# Side-chain substitutions in a nanobody designed against TnpV

The target is the bacterial protein TnpV, or possibly one domain of it.

Target sequence: MKLTYTNVNGYLIPNLTYKSGEQMEQLGKYGFLRRDYLKNHRNSTYQVMLLQDTIGKHLLEVDKAAREREEVILKQLEEKEPLPDKEKDQMAWVRAANQHRAITEEIILKELICV

The site is largely helical and mixes hydrophobic side chains with charged and polar ones. The binder is a 119-residue nanobody (VHH), with both chains numbered sequentially rather than by an antibody scheme.

Starting nanobody: EVQLLESGGGLVQPGGSLRLSCAASGRILLILRMAWFRQAPGKERELVSEIRGLRGINYADSVKGRFTISRDNSKNTLYLQMNSLKPEDTAVYYCNAFLAAGGVLGDYWGQGTLVTVSS

Predicted starting complex, target first:
């Protein structure tokens, strides 16, 4: 069966069964990153999940786990390295916030997404 | 099973030198901070020196100019070169690391190495 795709918020989403299509519409950033990883680096697994109609559930589960972990890691970082006063030095705040996000994303990608 | 193992403590005369080492082992994804703390008898544990990722190095005022902290990134090993030692530097020195392992961030502590500065 030939897969077709729909553009959702700048991402190409395969036209799956009704259930999987609805699940993929709910994905955030980490869900799409997981889909891209499977498609590009675990393609046989990705194709099996498409055929079994389990891709939507899998991506939602990973997306939720990643977002929950992100919240925990960001809290840990803020406790150890509080962000500077945004009103006194907005550029320092931006640099520190971006650093915290980069560290958090590296951990999540290596532990939850690219596996 | 992240472990920090300190070594290099001992007995030294005032004015002498010691070099402490702390080897971090285990499946470590990323080290965000490594530090040396010390605790003298009857006192609270205090920060001696730290290395934070790209933020650089800090020293307690009492050790500036005498102690030098460094790190070998290839071996995940922290060092503290202690020169011009004084009796008030006598303490148990602890290695501390804030790092990511097993998908979580955590603080890890070594068991300590005793430094005694006495004639």
């Amino acid at each position: 069966m030939k897969l077709t795709y729909t553009n959702v918020n700048g991402y190409l989403i395969p036209n799956l069964t009704y259930k999987s299509g609805e699940q993929m519409e709910q994905l955030g950033k980490y869900g799409f990153l997981r889909r891209d990883y499977l498609k590009n680096h675990r393609n046989s697994t990705y194709q099996v999940m498409l055929l079994q109609d389990t891709i939507g559930k899998h991506l939602l589960e990973v997306d939720k786990a990643a977002r929950e972990r992100e919240e925990v890691i960001l809290k840990q970082l803020e406790e150890k390295e509080p962000l500077p006063d945004k009103e006194k030095d907005q550029m320092a705040w931006v640099r520190a916030a971006n650093q915290h996000r980069a560290i958090t994303e590296e951990i999540i990608l290596k532990e939850l997404i690219c596996v | 099973e992240v472990q920090l193992l300190e070594s290099g403590g001992g007995l030294v005369q005032p004015g002498g030198s010691l070099r402490l080492s702390c080897a971090a082992s285990g499946r470590i994804l990323l080290i965000l901070r490594m530090a040396w703390f010390r605790q003298a008898p009857g006192k609270e544990r205090e920060l001696v020196s730290e290395i934070r990722g790209l933020r650089g190095i800090n020293y307690a005022d009492s050790v500036k100019g005498r102690f030098t902290i460094s790190r070998d990134n290839s071996k995940n090993t922290l060092y503290l070169q202690m020169n011009s030692l004084k009796p008030e530097d006598t303490a148990v020195y602890y290695c501390n690391a804030f790092l990511a392992a097993g998908g979580v961030l955590g603080d890890y502590w070594g068991q300590g190495t005793l430094v005694t500065v006495s004639s």

In the starting complex, CDR1 rests on target I103, I107 and K110, and R52 of CDR2 forms a salt bridge with target E81. CDR3 reaches target R69, I73, Q76, L77, K80, I107 and E111.

Nothing here is measured in the laboratory: structures and outcomes alike are computed. Each variant is built on and compared with the template, meaning the best design so far. Substitutions always refer to the nanobody.

## 1. L32->F

Here L32->F in CDR1 is examined. Predicted binding is diminished by it. L32 packs against target I103, whereas the phenylalanine variant cannot be placed reliably on the target. A rigid aromatic ring may fit this spot less well than an aliphatic side chain. The starting design remains the template.

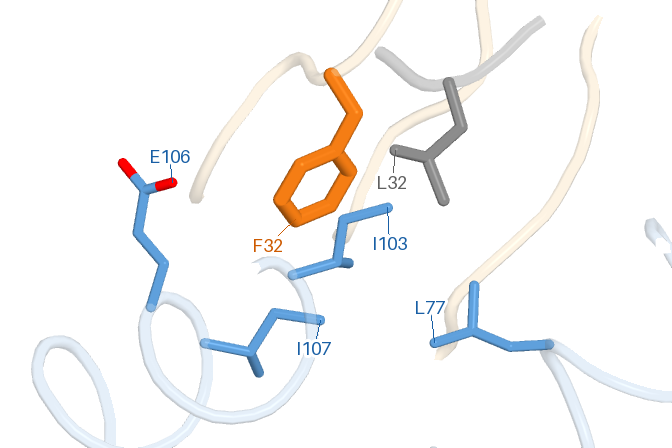
L32->F beside target L77, I103, E106 and I107, with the old side chain gray, the new one orange and target residues blue. The close-ups each come from a single predicted structure, whose polar contacts are dashed; a bond that most other predictions lack is treated as absent in the text.

## 2. L30->T + G103->N

The model estimates that L30->T + G103->N weakens binding. In CDR1, L30 only grazes target I103 and E106, while in CDR3 the backbone of G103 hydrogen-bonds to target R69 and E111. The variant has no dependable binding geometry. Lost hydrophobic surface or lost glycine flexibility could be responsible, and the pair is discarded.

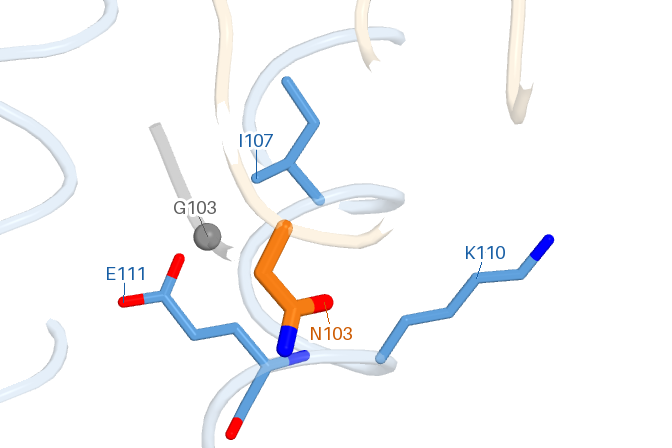
G103->N with target I107, K110 and E111.

## 3. G102->R + G103->Y + L105->A

The G102->R + G103->Y + L105->A mutant is expected to bind less avidly than the template. In CDR3, G102 brushes target E111, G103 supplies backbone hydrogen bonds, and L105 covers target I73, Q76, L77 and I107. Enlarging both glycines while trimming the leucine leaves no credible complex, though the effects cannot be separated. None is kept.

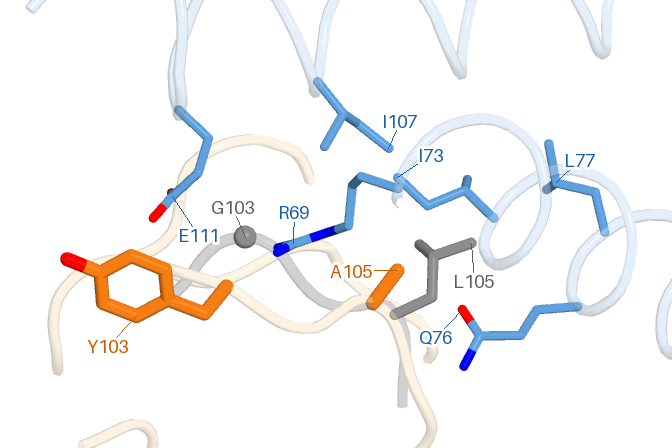
L105->A and G103->Y with target R69, I73, Q76, L77, I107 and E111.

## 4. L54->N

This variant carries L54->N in CDR2. Predicted binding is enhanced by it. Neither leucine nor asparagine touches the target consistently, so the contacts do not explain the gain. An effect on loop conformation is possible. N54 enters the template.

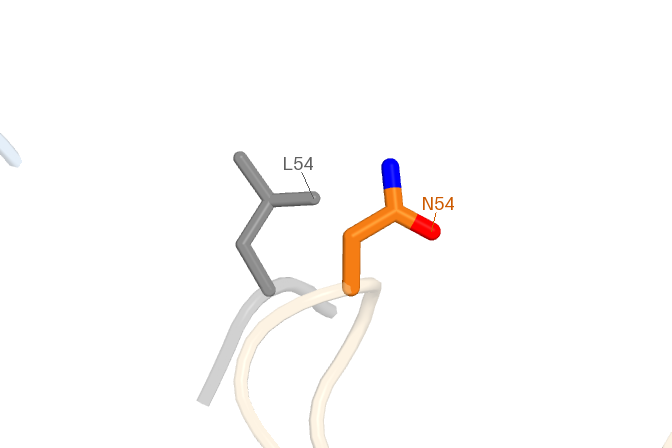
L54->N, with the old binder superimposed on the new pose and no target residue near enough to draw.

## 5. A100->R

By the model's estimate, A100->R in CDR3 greatly diminishes binding. A100 sits against target I107, and with arginine no reliable pose emerges. A long, positively charged side chain is probably ill suited to this hydrophobic surface, which also has target R69 nearby. Alanine stays in the template.

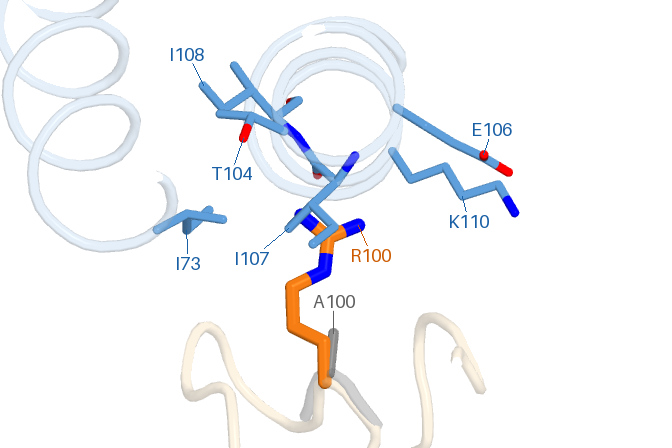
A100->R superimposed on the earlier pose, near target I73, E106, I107 and K110.

## 6. R55->K

The R55->K mutant is predicted to bind about as well as the template. R55, in CDR2, makes only glancing contact with target E81 and Q99, and lysine makes none that persists. The exchange preserves the charge at a position that appears peripheral, and it is not adopted.

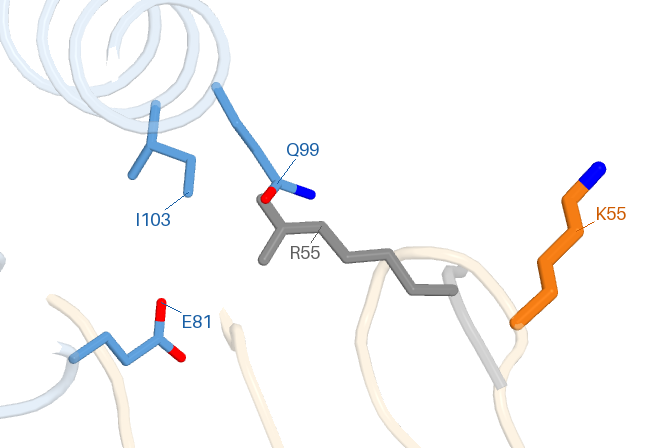
R55->K with target E81, Q99 and I103.

## 7. L29->N

Here L29->N in CDR1 is considered. Computed binding falls sharply. L29 lies against target I107 and K110, and the asparagine variant finds no convincing placement. The two side chains are similar in size, which suggests that leucine's nonpolar surface is what suits the isoleucine and the hydrocarbon stem of the lysine. L29 is retained.

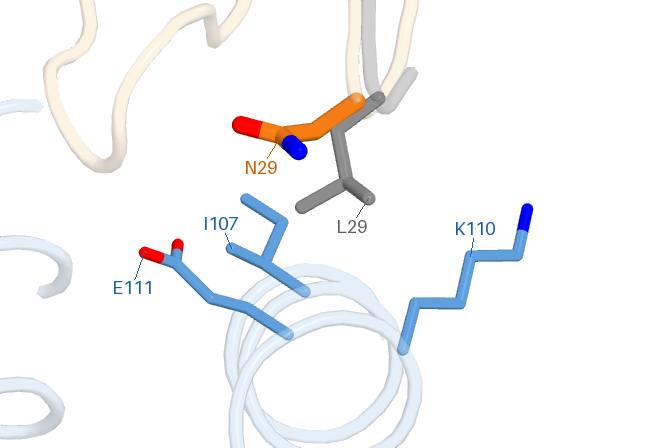
L29->N superimposed on the earlier pose, beside target I107, K110 and E111.

## 8. L32->W + R52->N + G103->Q

The model estimates that L32->W + R52->N + G103->Q severely weakens binding. In the template, L32 contacts target I103, R52 pairs with target E81, and the G103 backbone bonds to target R69. The variant's position is unresolved. Tryptophan may repeat the difficulty of phenylalanine at 32, but the lost charge or the lost glycine could matter as much. All three are dropped.

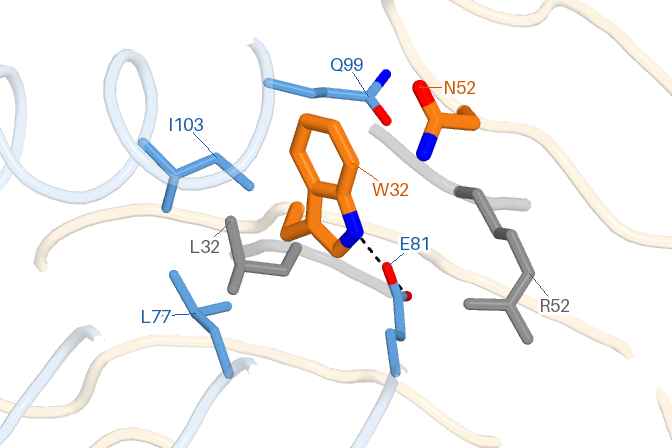
L32->W and R52->N with target L77, E81, Q99 and I103.

## 9. A100->Y

The A100->Y mutant is expected to bind more avidly than the template. Where alanine touches only target I107, this CDR3 tyrosine packs against target I73, I107 and E111 and hydrogen-bonds to R69 and E111. Its ring apparently covers the hydrophobic patch while its hydroxyl reaches the charged rim.

Neighboring contacts shift as well: the binder's L105 gives up target I73 and I107, and its F98 gains target L77. Y100 joins the template.

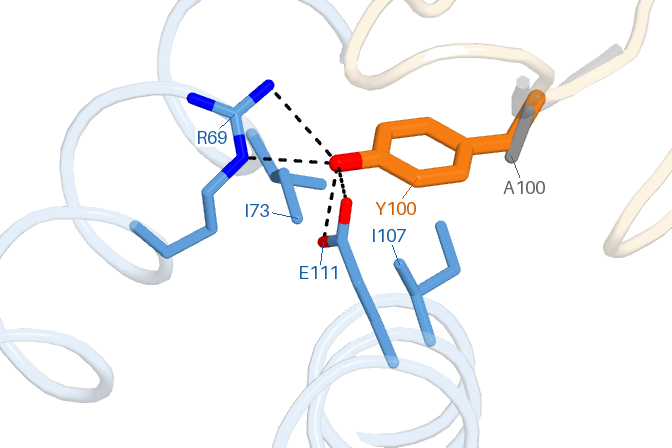
A100->Y with target R69, I73, I107 and E111.

## 10. Y100->D + V104->D

Here the CDR3 pair Y100->D + V104->D is examined. Predicted binding is greatly diminished by it. V104 has no lasting target contact, whereas Y100 spans target R69, I73, I107 and E111. No trustworthy complex is obtained. Losing the ring and bringing negative charge near target E111 are plausible causes, although the second aspartate may contribute. The template is unchanged.

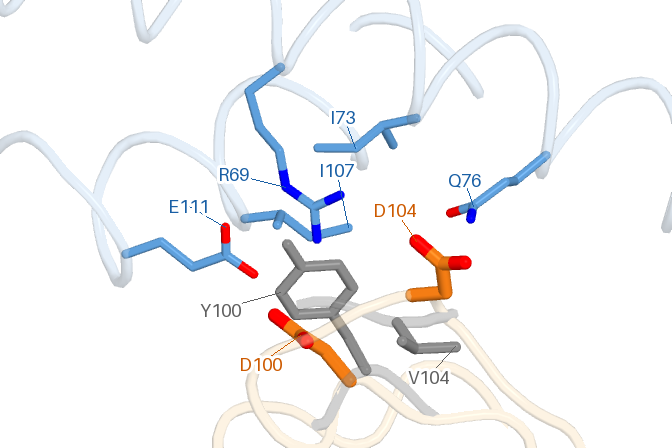
Y100->D and V104->D with target R69, I73, Q76, I107 and E111.

## 11. F98->L + Y100->N + L105->I

According to the model, F98->L + Y100->N + L105->I in CDR3 weakens binding substantially. L98 keeps target K80 but trades L77 for E81. I105 retains target Q76 and L77, adding a backbone hydrogen bond to Q76. N100 preserves only the hydrogen bond to target E111.

CDR1 also loosens, with L29 leaving target K110 and E111, and L30 leaving target I107. The missing tyrosine ring is a likely contributor, though it is not isolated here. The set is rejected.

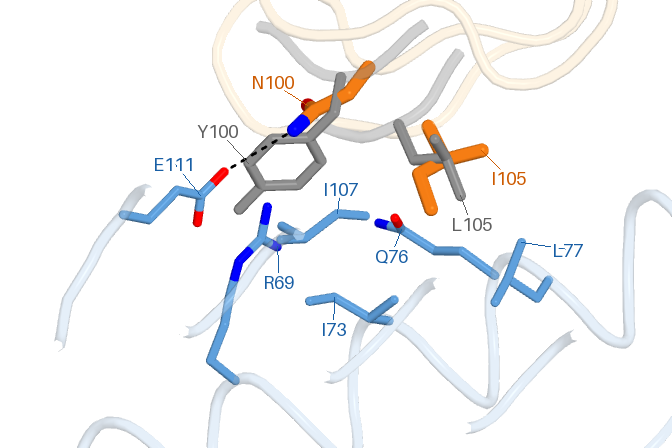
L105->I and Y100->N with target R69, I73, Q76, L77, I107 and E111.

## 12. Y100->I + G103->E

The Y100->I + G103->E mutant is expected to bind far less avidly than the template, and its pose is uncertain. Isoleucine cannot reproduce the hydrogen bonds from Y100 to target R69 and E111. G103, now only lightly touching those two residues, becomes an acid that E111 might repel. Neither CDR3 substitution is carried forward.

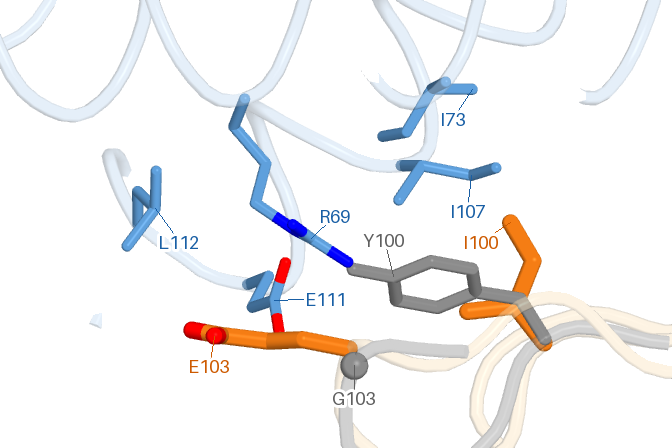
Y100->I and G103->E superimposed on the earlier pose, near target R69, I73, I107 and E111.

## 13. G53->Y + L105->V

This variant combines G53->Y in CDR2 with L105->V in CDR3. Predicted binding is enhanced. G53 has no stable contact, whereas Y53 lies on target A102, I103 and E106 and hydrogen-bonds to E106. V105 keeps the leucine's contacts with target Q76 and L77 and makes a backbone hydrogen bond to Q76, while the binder's F98 gains target E81.

The new tyrosine offers an attractive explanation, again pairing nonpolar contact with a hydrogen bond, but it is not tested alone. Both substitutions enter the template.

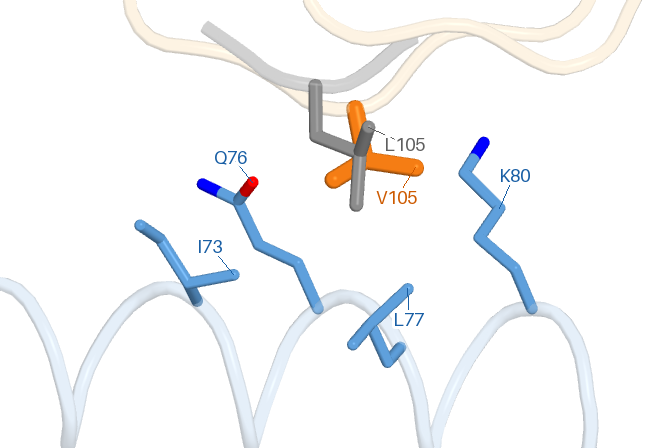
L105->V with target I73, Q76, L77 and K80.

## 14. L32->I + R55->G + F98->V

The model estimates that L32->I + R55->G + F98->V boosts binding. In CDR1, I32 keeps target I103 and adds L77. In CDR3, the smaller V98 relinquishes target L77 and K80 but retains E81. Position 55 in CDR2 has no regular contact before or after.

The binder's R33 now packs against target E81 and forms a salt bridge with it, and V105 gains target K80. Removing the phenylalanine may let its neighbors settle closer, although no single substitution can be credited. All three are carried forward.

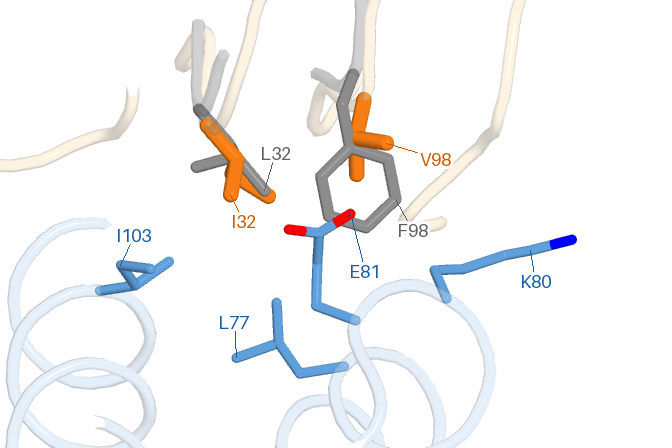
F98->V and L32->I with target L77, K80, E81 and I103.

## 15. L29->Y

The L29->Y mutant is predicted to bind less avidly than the template. This CDR1 tyrosine packs against target K110 and E111 and hydrogen-bonds to the K110 backbone, but it lacks the leucine's contact with target I107. As with asparagine, the result suggests that nonpolar contact with I107 is what counts here. Leucine stays.

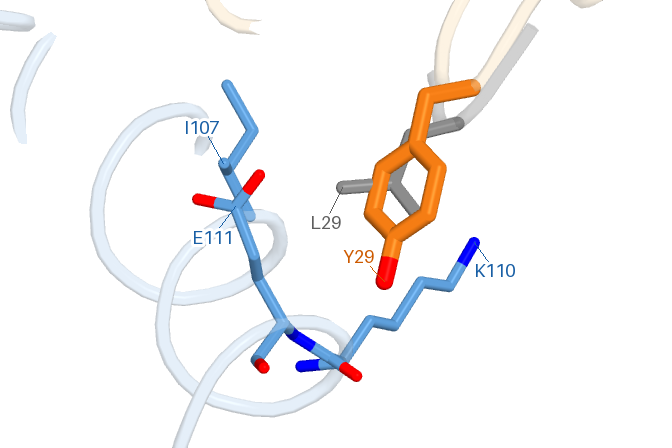
L29->Y with target I107, K110 and E111.

## 16. D107->Q

Here D107->Q in CDR3 is examined. Predicted binding is essentially unaffected by it. The binder's D107, initially salt-bridged to target K80, simply rests against it in the current template, and glutamine only skims it. The charge therefore seems to contribute little at this stage. The template keeps aspartate.

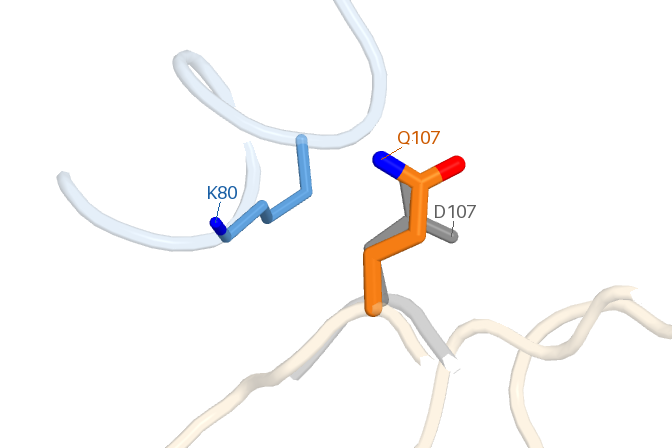
D107->Q with target K80.

## 17. Y100->H + G103->K

In the model, Y100->H + G103->K in CDR3 diminishes binding. H100 retains the hydrogen bond to target R69 and the packing on I107, but loses I73 and E111. K103 preserves the glycine's backbone bond to target R69, and L29 gains a backbone bond with target K110. The smaller ring's reduced reach may explain the decline, though the lysine cannot be excluded. The pair is not adopted.

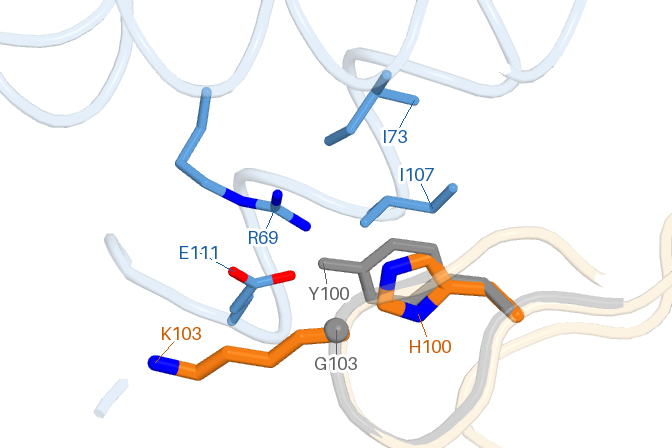
Y100->H and G103->K with target R69, I73, I107 and E111.

## 18. Y100->Q

The Y100->Q mutant is expected to bind less avidly than the template. This CDR3 glutamine packs on target I107 and hydrogen-bonds to E111, but does not engage R69 or I73. The binder's V105 also loses target L77, while L29 gains a backbone bond with target K110. An amide seems to replace only part of what tyrosine provides, so Y100 is retained.

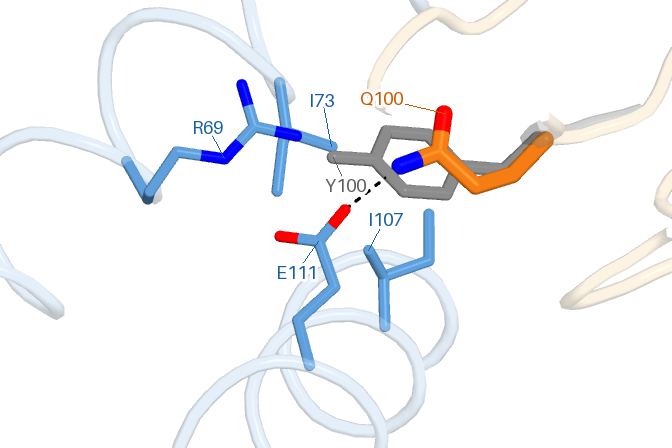
Y100->Q with target R69, I73, I107 and E111.

## The resulting design

The best design is variant 14, which differs from the start by L32->I + G53->Y + L54->N + R55->G + F98->V + A100->Y + L105->V. Its predicted binding is far better than that of the starting nanobody, and its interface is modelled with confidence.

Final sequence: EVQLLESGGGLVQPGGSLRLSCAASGRILLIIRMAWFRQAPGKERELVSEIRYNGGINYADSVKGRFTISRDNSKNTLYLQMNSLKPEDTAVYYCNAVLYAGGVVGDYWGQGTLVTVSS

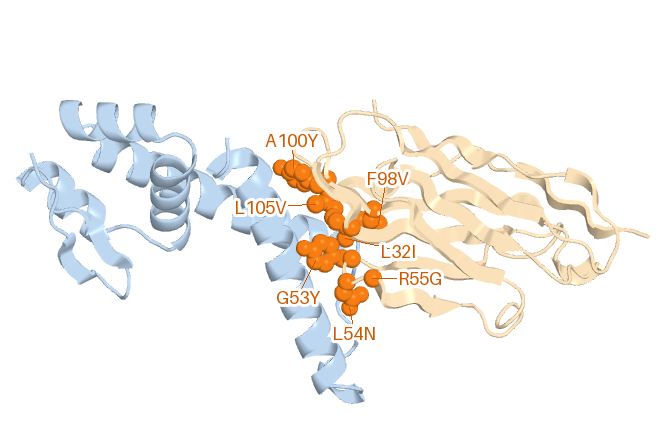
The whole final complex, with the target pale blue, the binder pale orange and the side chains that differ from the start as orange spheres.

## What the target asks of a binder

The predictions favor covering the target's hydrophobic I73, L77, I103 and I107 while hydrogen-bonding to the charged residues around them. The clearest case is tyrosine at binder position 100, which packs on target I73 and I107 and bonds to R69 and E111. Y53 plays a similar role at target I103 and E106, although its benefit is seen only in combination.

Elsewhere, aliphatic side chains are favored: L29 on target I107 and K110, L30 on E106 and I107, I32 on L77 and I103, V98 on E81, and V105 on Q76, L77 and K80. The binder's R33 supplies a salt bridge to target E81, and the backbones of G103 and V105 bond to target R69 and Q76, respectively. N54 helps for reasons the contacts leave open, while binder positions 55 and 107 tolerate the changes tried.

The predictions argue against aromatic rings at binder position 32, asparagine or tyrosine at 29, and charged or smaller polar residues in place of Y100. Every variant that replaces G103 also fares worse, but each carries other substitutions, so keeping that glycine is a precaution rather than a demonstrated requirement.